The starting design is a 123-residue nanobody (VHH) directed against mitochondrial glutaredoxin-2 from Hexacorallia.

Target sequence: MAAARAALSFVEKAIKSHNVVVFSKTTCPFCIMAKQTLSEAGIQKMQVYEIETREDGADIQEALKSLTGRSTVPNVFIKGTSIGGGSETAELYQSGRLTEMLQEQGIIK

Starting nanobody sequence: EVQLLESGGGEVQPGGSLRLSCAASGFTIRDYAMSWYRQAPGKQREWVSVISYKGITGYAESVKGRFTISRDNAKNTLYLQMSSLRAEDTAVYYCVRGSYLGADDFDPEDSYWGQGTLVTVKP

Co-folded model of the target and the binder:
Amino acid sequence: MAAARAALSFVEKAIKSHNVVVFSKTTCPFCIMAKQTLSEAGIQKMQVYEIETREDGADIQEALKSLTGRSTVPNVFIKGTSIGGGSETAELYQSGRLTEMLQEQGIIK
Amino acid sequence: EVQLLESGGGEVQPGGSLRLSCAASGFTIRDYAMSWYRQAPGKQREWVSVISYKGITGYAESVKGRFTISRDNAKNTLYLQMSSLRAEDTAVYYCVRGSYLGADDFDPEDSYWGQGTLVTVKP
Repeated sequence: MAAARAALSFVEKAIKSHNVVVFSKTTCPFCIMAKQTLSEAGIQKMQVYEIETREDGADIQEALKSLTGRSTVPNVFIKGTSIGGGSETAELYQSGRLTEMLQEQGIIK
Repeated sequence: EVQLLESGGGEVQPGGSLRLSCAASGFTIRDYAMSWYRQAPGKQREWVSVISYKGITGYAESVKGRFTISRDNAKNTLYLQMSSLRAEDTAVYYCVRGSYLGADDFDPEDSYWGQGTLVTVKP
């Protein structure tokens, strides 16, 4: 209960505090791909949490499930809103919509 | 039951090519993310390539431009076309299926692994 509440508070604070947040695992192919895609879209700073390196990693996954309906990585947040995982990020980029979204929100020029 | 059977490994000279196959049974390959990993002697497993269930591909930096992942949904088979092979590509190559139907989220610890096929690139 306390650990679950702390993880939820951590996630909520993280996604409010940074323009781009990626919840990730270092070995996950789609996590690597998501970070590559965001960098290609022009993002120079992203807050990355490699949750498998953290003692609270499982609690963070449960908090993400509570907030977004998915507990898996990657989970990409832009201005506090989840845009999905690696494939959703790639699809948005390929369509040009990710670039538009980032420009509209003032994250890239 | 889920089964992944890799084949196509062998010995090859530097600069050569090989095509690895992974015959899948017990599931429809089109519905899952699929990946190749490799493990060189004395090293940790490393990601090589991934294809999403929607067909979006990704590659480790060390193999970009030399390896191509693909699938044949009619044959329920995943492929890795390897070219310009180098000694550092010597490894056991594993076919890996993601854990989740119709999703591209991929956690290698929750995935299904084949037995591997050995690729040896002679020095």

All structures and outcomes here come from computational prediction and assessment of the interface, and none is measured. Numbering is sequential along each chain and follows no antibody scheme. Residues belong to the nanobody unless marked as the target's.

The nanobody sits over a hydrophobic patch formed by target P29 and F30, both in a helix. V50 and F106 lie against the pair, A33, S52 and D104 meet target F30, and framework residues Y37 and W47 meet target P29. Nearby, I56 rests on target M33 and E91, and D104 hydrogen-bonds to target S87. Salt bridges join K54 to target E91, D105 to target R70, and D107 to target K25. Each design is made from the parent sequence, meaning the best one up to that point.

## Design 1

Swapping in A33V, I56V and L101P gives a predicted loss. Position 33 in CDR1 still meets target F30, and position 101 in CDR3 has no stable contact either way. In CDR2, the shorter V56 gives up the isoleucine's packing against target M33 and E91, though the accompanying swaps may contribute to that. The parent sequence is retained.

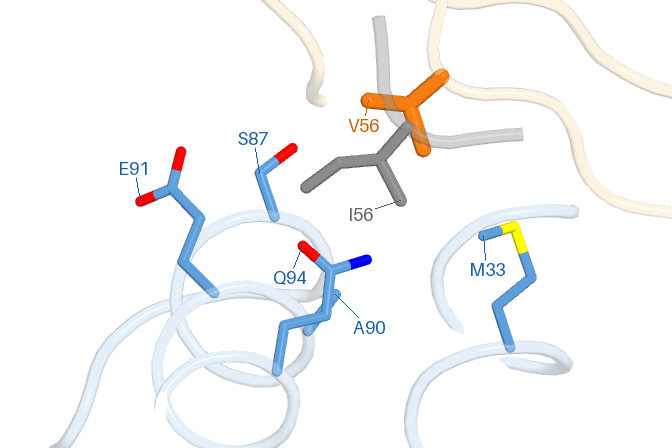
I56V beside target M33, S87 and E91, with the old side chain in gray, the new one in orange and target residues in blue. These views use one predicted model apiece and draw its polar contacts as dashes; the description keeps to bonds found in a majority of the models.

## Design 2

Y59F with D104G produces a predicted loss and is set aside. In CDR2, position 59 goes from grazing target Q36 to forming a backbone hydrogen bond with it. Glycine at 104, however, loses the packing on target F30 and S87 and the hydrogen bond to the latter, which probably outweighs the new bond.

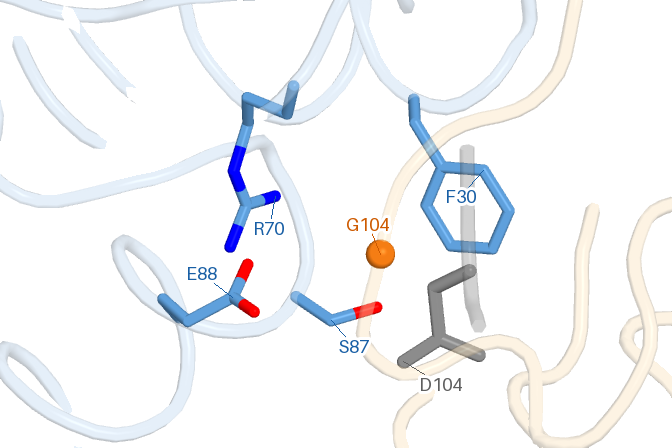
D104G near target F30, R70, S87 and E88.

## Design 3

A large predicted loss follows S52V, D104F and D105R, and none is kept. The nanobody cannot be placed reliably, so only the old contacts offer clues. Phenylalanine cannot reproduce a side-chain hydrogen bond to target S87, and arginine puts a positive charge where D105 pairs with target R70.

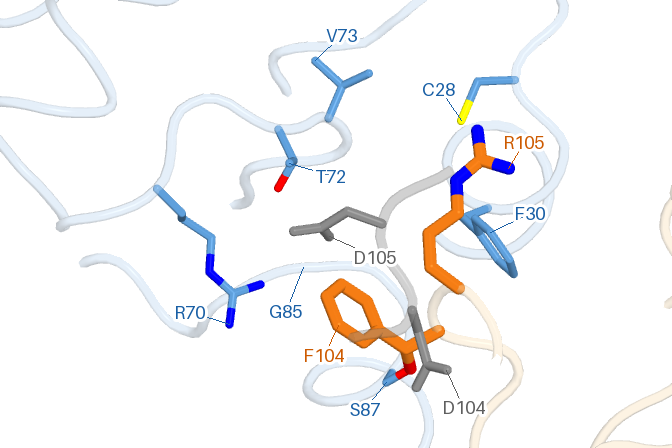
D104F and D105R near target F30, R70, T72 and S87.

## Design 4

S52V, I56S and F106Y are rejected with a large predicted loss. No dependable binding arrangement emerges. In the parent sequence these positions cover target P29, F30, M33 and E91. Branching at 52 or an added hydroxyl at 106 might disturb the fit around target F30, while serine at 56 offers less nonpolar surface.

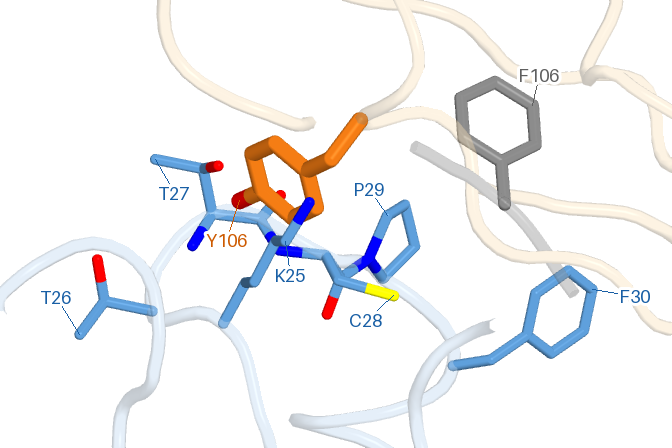
F106Y, overlaid on the parent's pose, near target T27, P29 and F30.

## Design 5

Introducing A33M and D104M causes a large predicted loss, so the parent sequence stands. Both original residues touch target F30, and the new complex is too uncertain to read. Methionine may be too long for the alanine's space, and at 104 it removes the carboxylate suited to the hydroxyl of target S87.

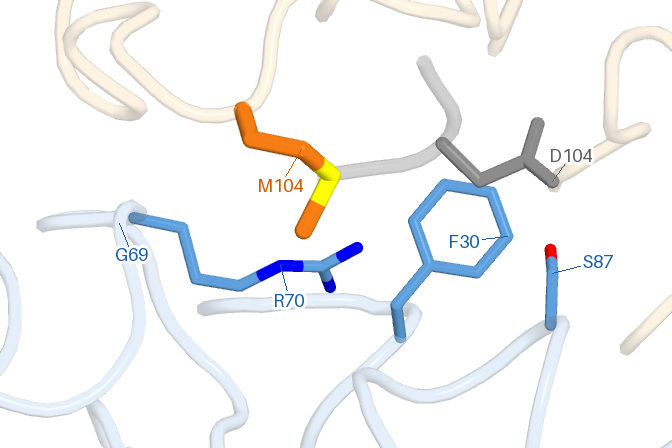
D104M, superimposed on the parent's pose, near target F30, R70 and S87.

## Design 6

K54R, A103T and D107E yield a predicted gain, and all three enter the parent sequence. Where K54 in CDR2 pairs only with target E91, arginine's broad guanidinium group bridges to both target E88 and E91 on the same helix. E107 preserves the salt bridge to target K25, and position 103 remains without a stable contact. The added charge pairing is a plausible cause, although no swap is tested alone.

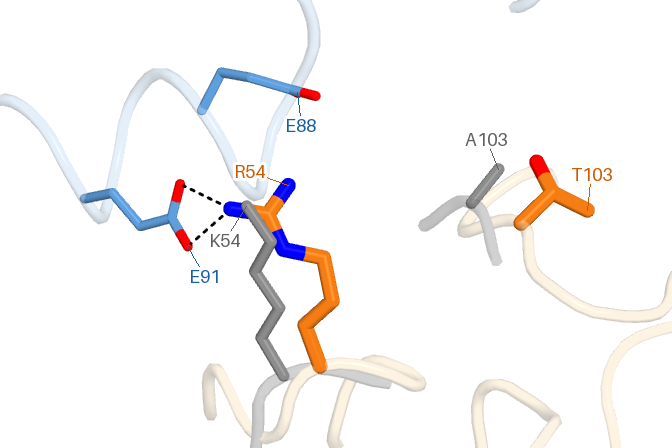
K54R and A103T with target E88 and E91.

## Design 7

The CDR3 swaps D104S, E107F and P108H bring a large predicted loss and are dropped. The nanobody's placement becomes uncertain. Phenylalanine cannot replace the salt bridge from E107 to target K25, and serine may be too short to span target F30 and S87 as D104 does. P108 only brushes target T27, but its ring may help shape the loop.

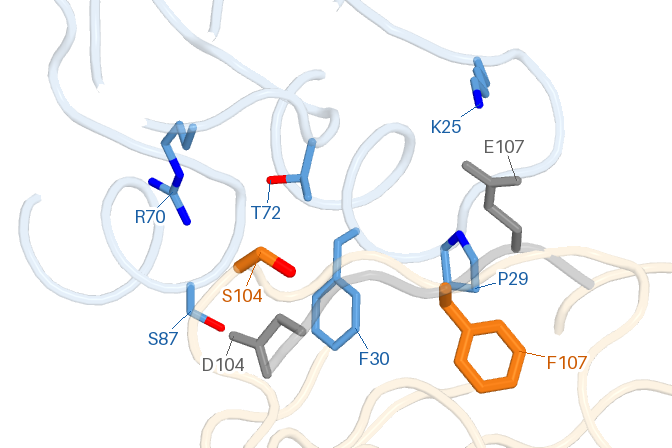
D104S and E107F, overlaid on the parent's pose, near target K25, F30 and S87.

## Design 8

With I51R, G58I and D104W, the design shows a large predicted loss and goes no further. Its contacts cannot be assigned with confidence. I51 and G58 lie at the fringe of target F30 and M33, respectively, so new charge and bulk there might distort CDR2. Tryptophan at 104 also replaces a compact hydrogen-bond acceptor for target S87 with a large ring system.

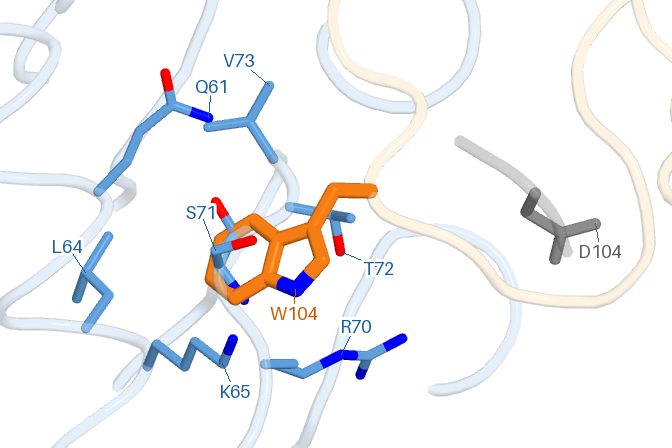
D104W, placed on the parent's pose, near target Q61, R70, T72 and V73.

## Design 9

I51V, D104Y and F106L lead to a large predicted loss, leaving the parent sequence unchanged. No reliable complex is obtained. All three positions border target F30, the first only marginally, so reshaping them together may spoil the fit around that ring. The acid that bonds to target S87 is again removed.

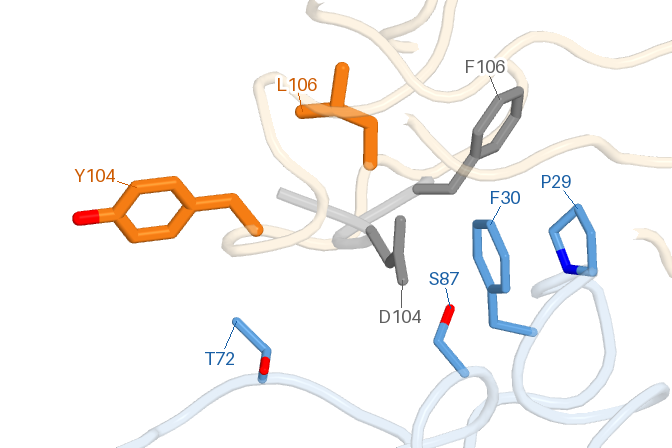
D104Y and F106L, overlaid on the parent's pose, near target P29, F30 and S87.

## Design 10

The outcome of V50I, R54Y and P108N is a large predicted loss, and the swaps are discarded. With the binding geometry unresolved, any explanation is tentative. Tyrosine lacks the charge that pairs R54 with target E88 and E91, isoleucine may crowd target P29 and F30, and asparagine may loosen the loop near target T27.

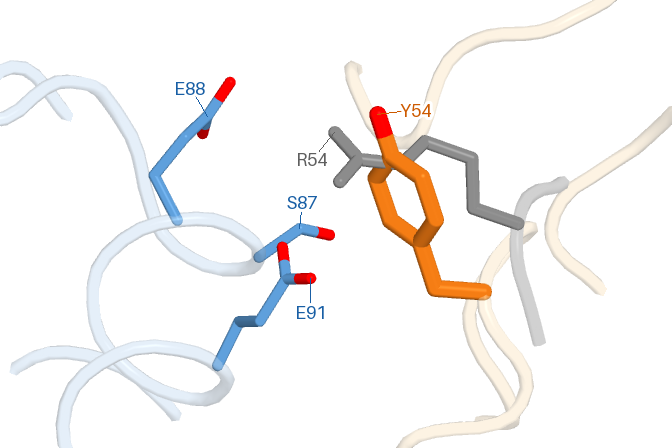
R54Y beside target S87, E88 and E91.

## Design 11

Pairing I56V with D104E gives a predicted gain and a new parent sequence. Position 56, by now resting on target S87 and E91, keeps both contacts as valine, unlike its disengagement in design 1. E104 retains the packing on target F30 and the hydrogen bond to target S87, despite approaching the like charge of target E88.

In the framework, W47 gains contact with target M33, and E61 forms a backbone hydrogen bond with target Q36. The benefit may therefore come from a small shift in how the whole nanobody sits.

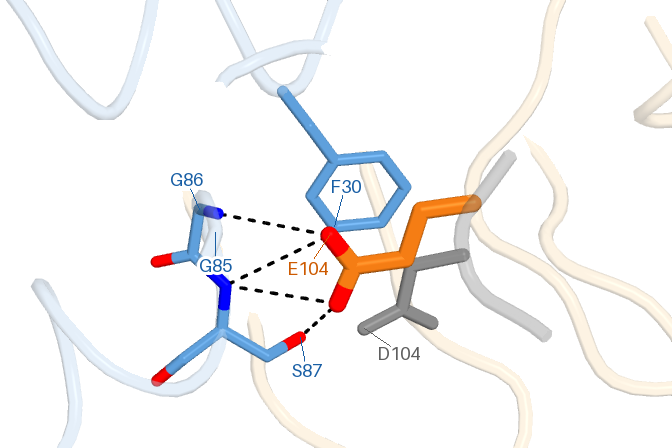
D104E near target F30, G85, G86 and S87.

## Design 12

V50M, T57Q and E107Y incur a large predicted loss and are not adopted. The model finds no convincing placement. T57 only skims target M33 and Q94, so likelier causes are the longer side chain at 50, beside target P29 and F30, and the removal of the acid paired with target K25.

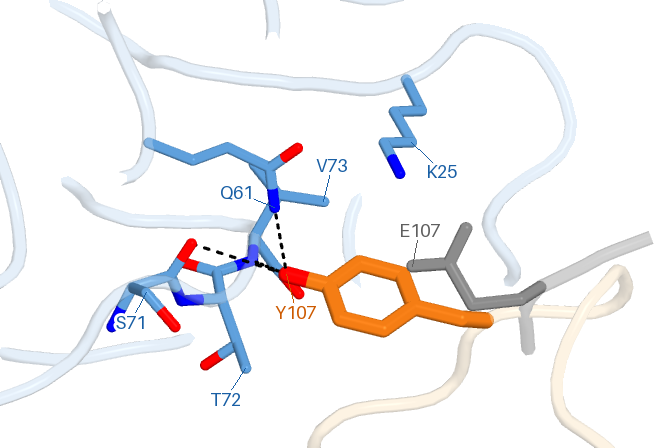
E107Y near target K25, Q61, T72 and V73.

## Design 13

Restoring three starting residues through R54K, V56I and E104D results in a predicted loss, and the parent sequence is kept. Lysine only grazes target E91, where arginine forms a salt bridge. I56 trades target S87 for target M33, while D104 still engages target F30 and S87. The framework contacts gained in design 11 disappear, consistent with their depending on these positions.

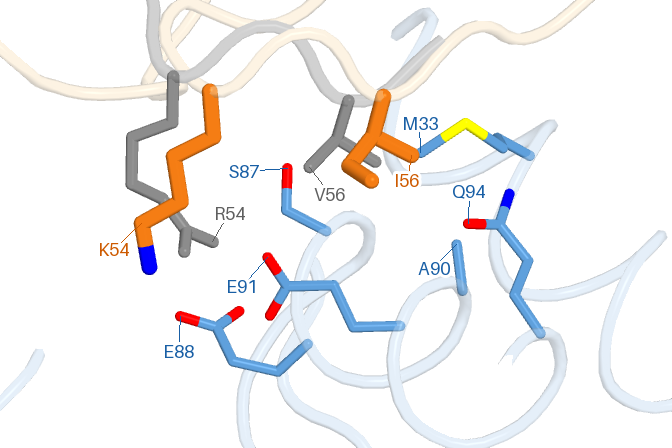
V56I and R54K near target M33, S87, E88 and E91.

## Design 14

T57N, E104D and E107R register a large predicted loss and are left behind. Position 57 stays marginal, and D104 holds its contacts with target F30 and S87. R107 loses the salt bridge to target K25, a lysine it would tend to repel, making charge reversal the likeliest cause. Y37 also releases target T27 and P29, and target M33 loses W47 while gaining V56.

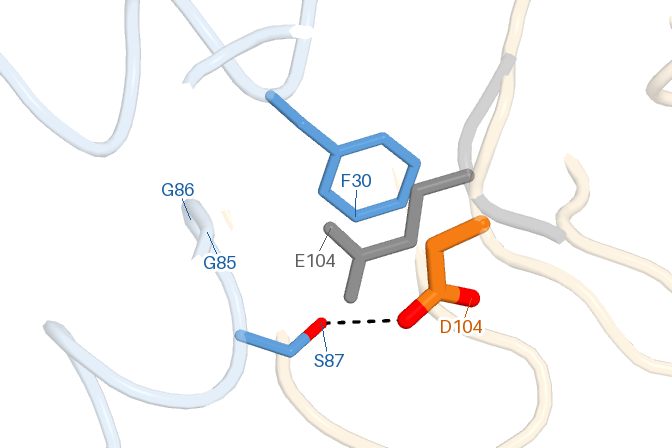
E104D near target F30, G85, G86 and S87.

## Design 15

A predicted loss accompanies F106M and D110G, so this pair is not retained. Methionine covers target P29 and F30 as phenylalanine does, and position 110 has no lasting contact in either form. The local contacts thus explain little. Elsewhere, S52 gains a hydrogen bond to target S87, but W47 parts from target M33 and E61 from target Q36.

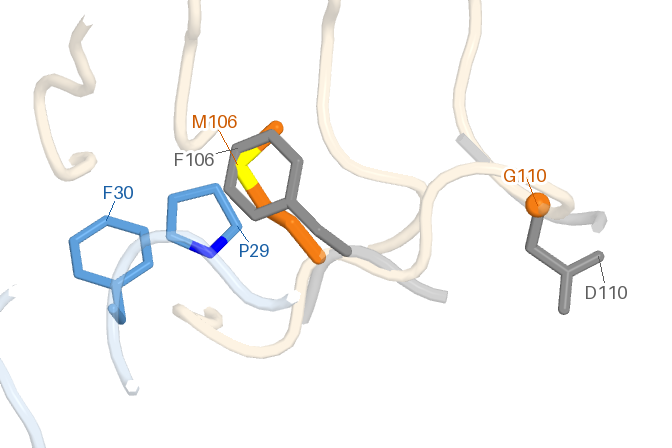
F106M and D110G with target P29 and F30.

## Design 16

R30S combined with F106M gives a predicted loss, and the parent sequence stays. Nanobody position 30 in CDR1 makes no stable contact before or after. Here M106 touches target P29 but leaves target F30. The links from W47 to target M33 and E61 to target Q36 again vanish, and new packing of E107 on target K25 and P108 on target T27 apparently does not compensate.

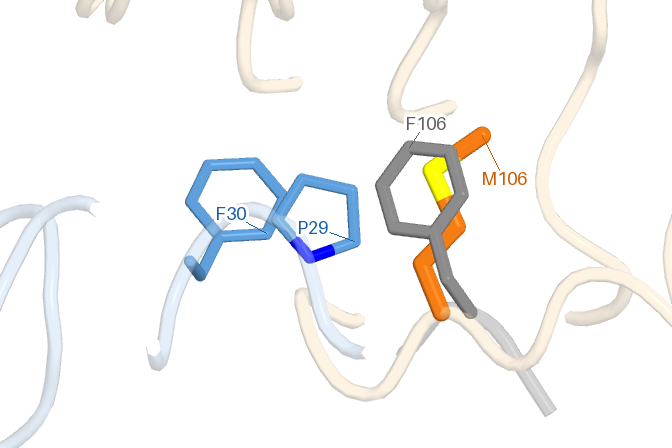
F106M beside target P29 and F30.

## Design 17

Y53S, Y100D and F106M deliver a predicted gain and are carried forward. Neither 53 nor 100 holds a stable contact in the parent sequence or the variant, and M106 now keeps target F30 while leaving target P29. S52 gains a hydrogen bond to target S87, and D105 gains a salt bridge to target K25 and a hydrogen bond to the backbone of target V73.

These additions seem to outweigh the separation of Y37 from target T27 and P29, and of W47 from target M33. Since F106M also appears in two losing designs, the gain probably depends on one or both tyrosine swaps, perhaps through loop shape.

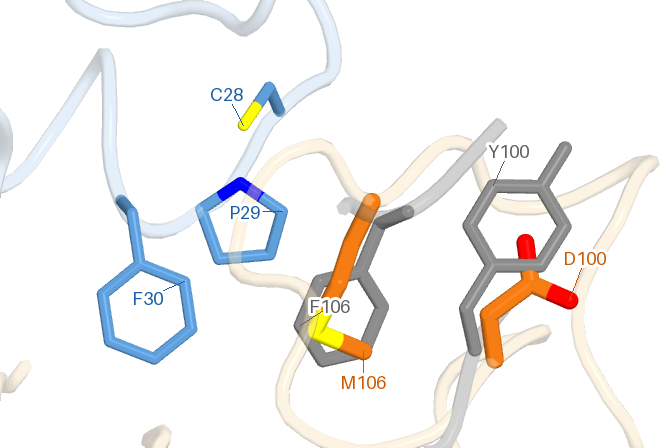
F106M and Y100D with target C28, P29 and F30.

## Design 18

The CDR2 swaps V50F, S52A and V56H produce a large predicted loss and are rejected. No trustworthy arrangement is found. Alanine cannot make the serine's hydrogen bond to target S87. Rings may also be too bulky where V50 fits against target P29 and F30 and V56 against target S87 and E91.

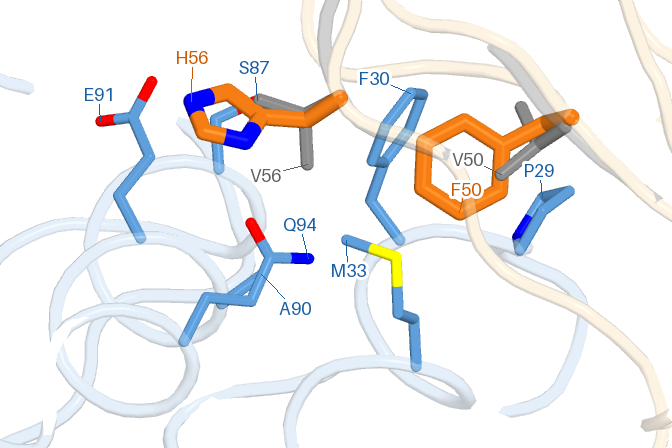
V56H and V50F, overlaid on the parent's pose, near target P29, F30, S87 and E91.

## The resulting interface

Design 17 is the best overall, with a large predicted gain over the start and a confidently modelled interface. It carries Y53S, K54R, I56V, Y100D, A103T, D104E, F106M and D107E.

Final nanobody sequence: EVQLLESGGGEVQPGGSLRLSCAASGFTIRDYAMSWYRQAPGKQREWVSVISSRGVTGYAESVKGRFTISRDNAKNTLYLQMSSLRAEDTAVYYCVRGSDLGTEDMEPEDSYWGQGTLVTVKP

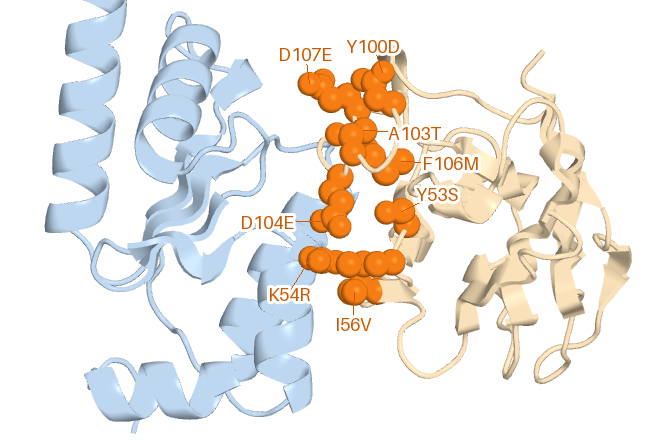
The final complex, with the target in pale blue, the nanobody in pale orange and side chains that differ from the start as orange spheres.

The predictions favor a closely fitted, largely nonpolar core around target P29 and F30. Compact A33, V50 and S52 surround the target's phenyl ring, W47 covers target P29 and I32, and position 106 supplies a hydrophobic side chain, either phenylalanine or, in a suitable background, methionine. A small aliphatic residue at 56 suits the helix bearing target S87 and E91.

Around this core, the predictions favor complementary charges and hydrogen bonds. Arginine at 54 faces target E88 and E91, acids at 105 and 107 face target K25, and framework K64 pairs with target E40. An acid at 104, glutamate in the best design, lies on target F30 while bonding to target S87. Like charges are tolerated between E104 and target E88 and between E61 and target E40.

The predictions disfavor every design that removes the acid at 104, 105 or 107, removes the positive charge at 54, or enlarges 33, 50 or 52. Because these swaps always come in groups, the preferences describe combinations more securely than single residues.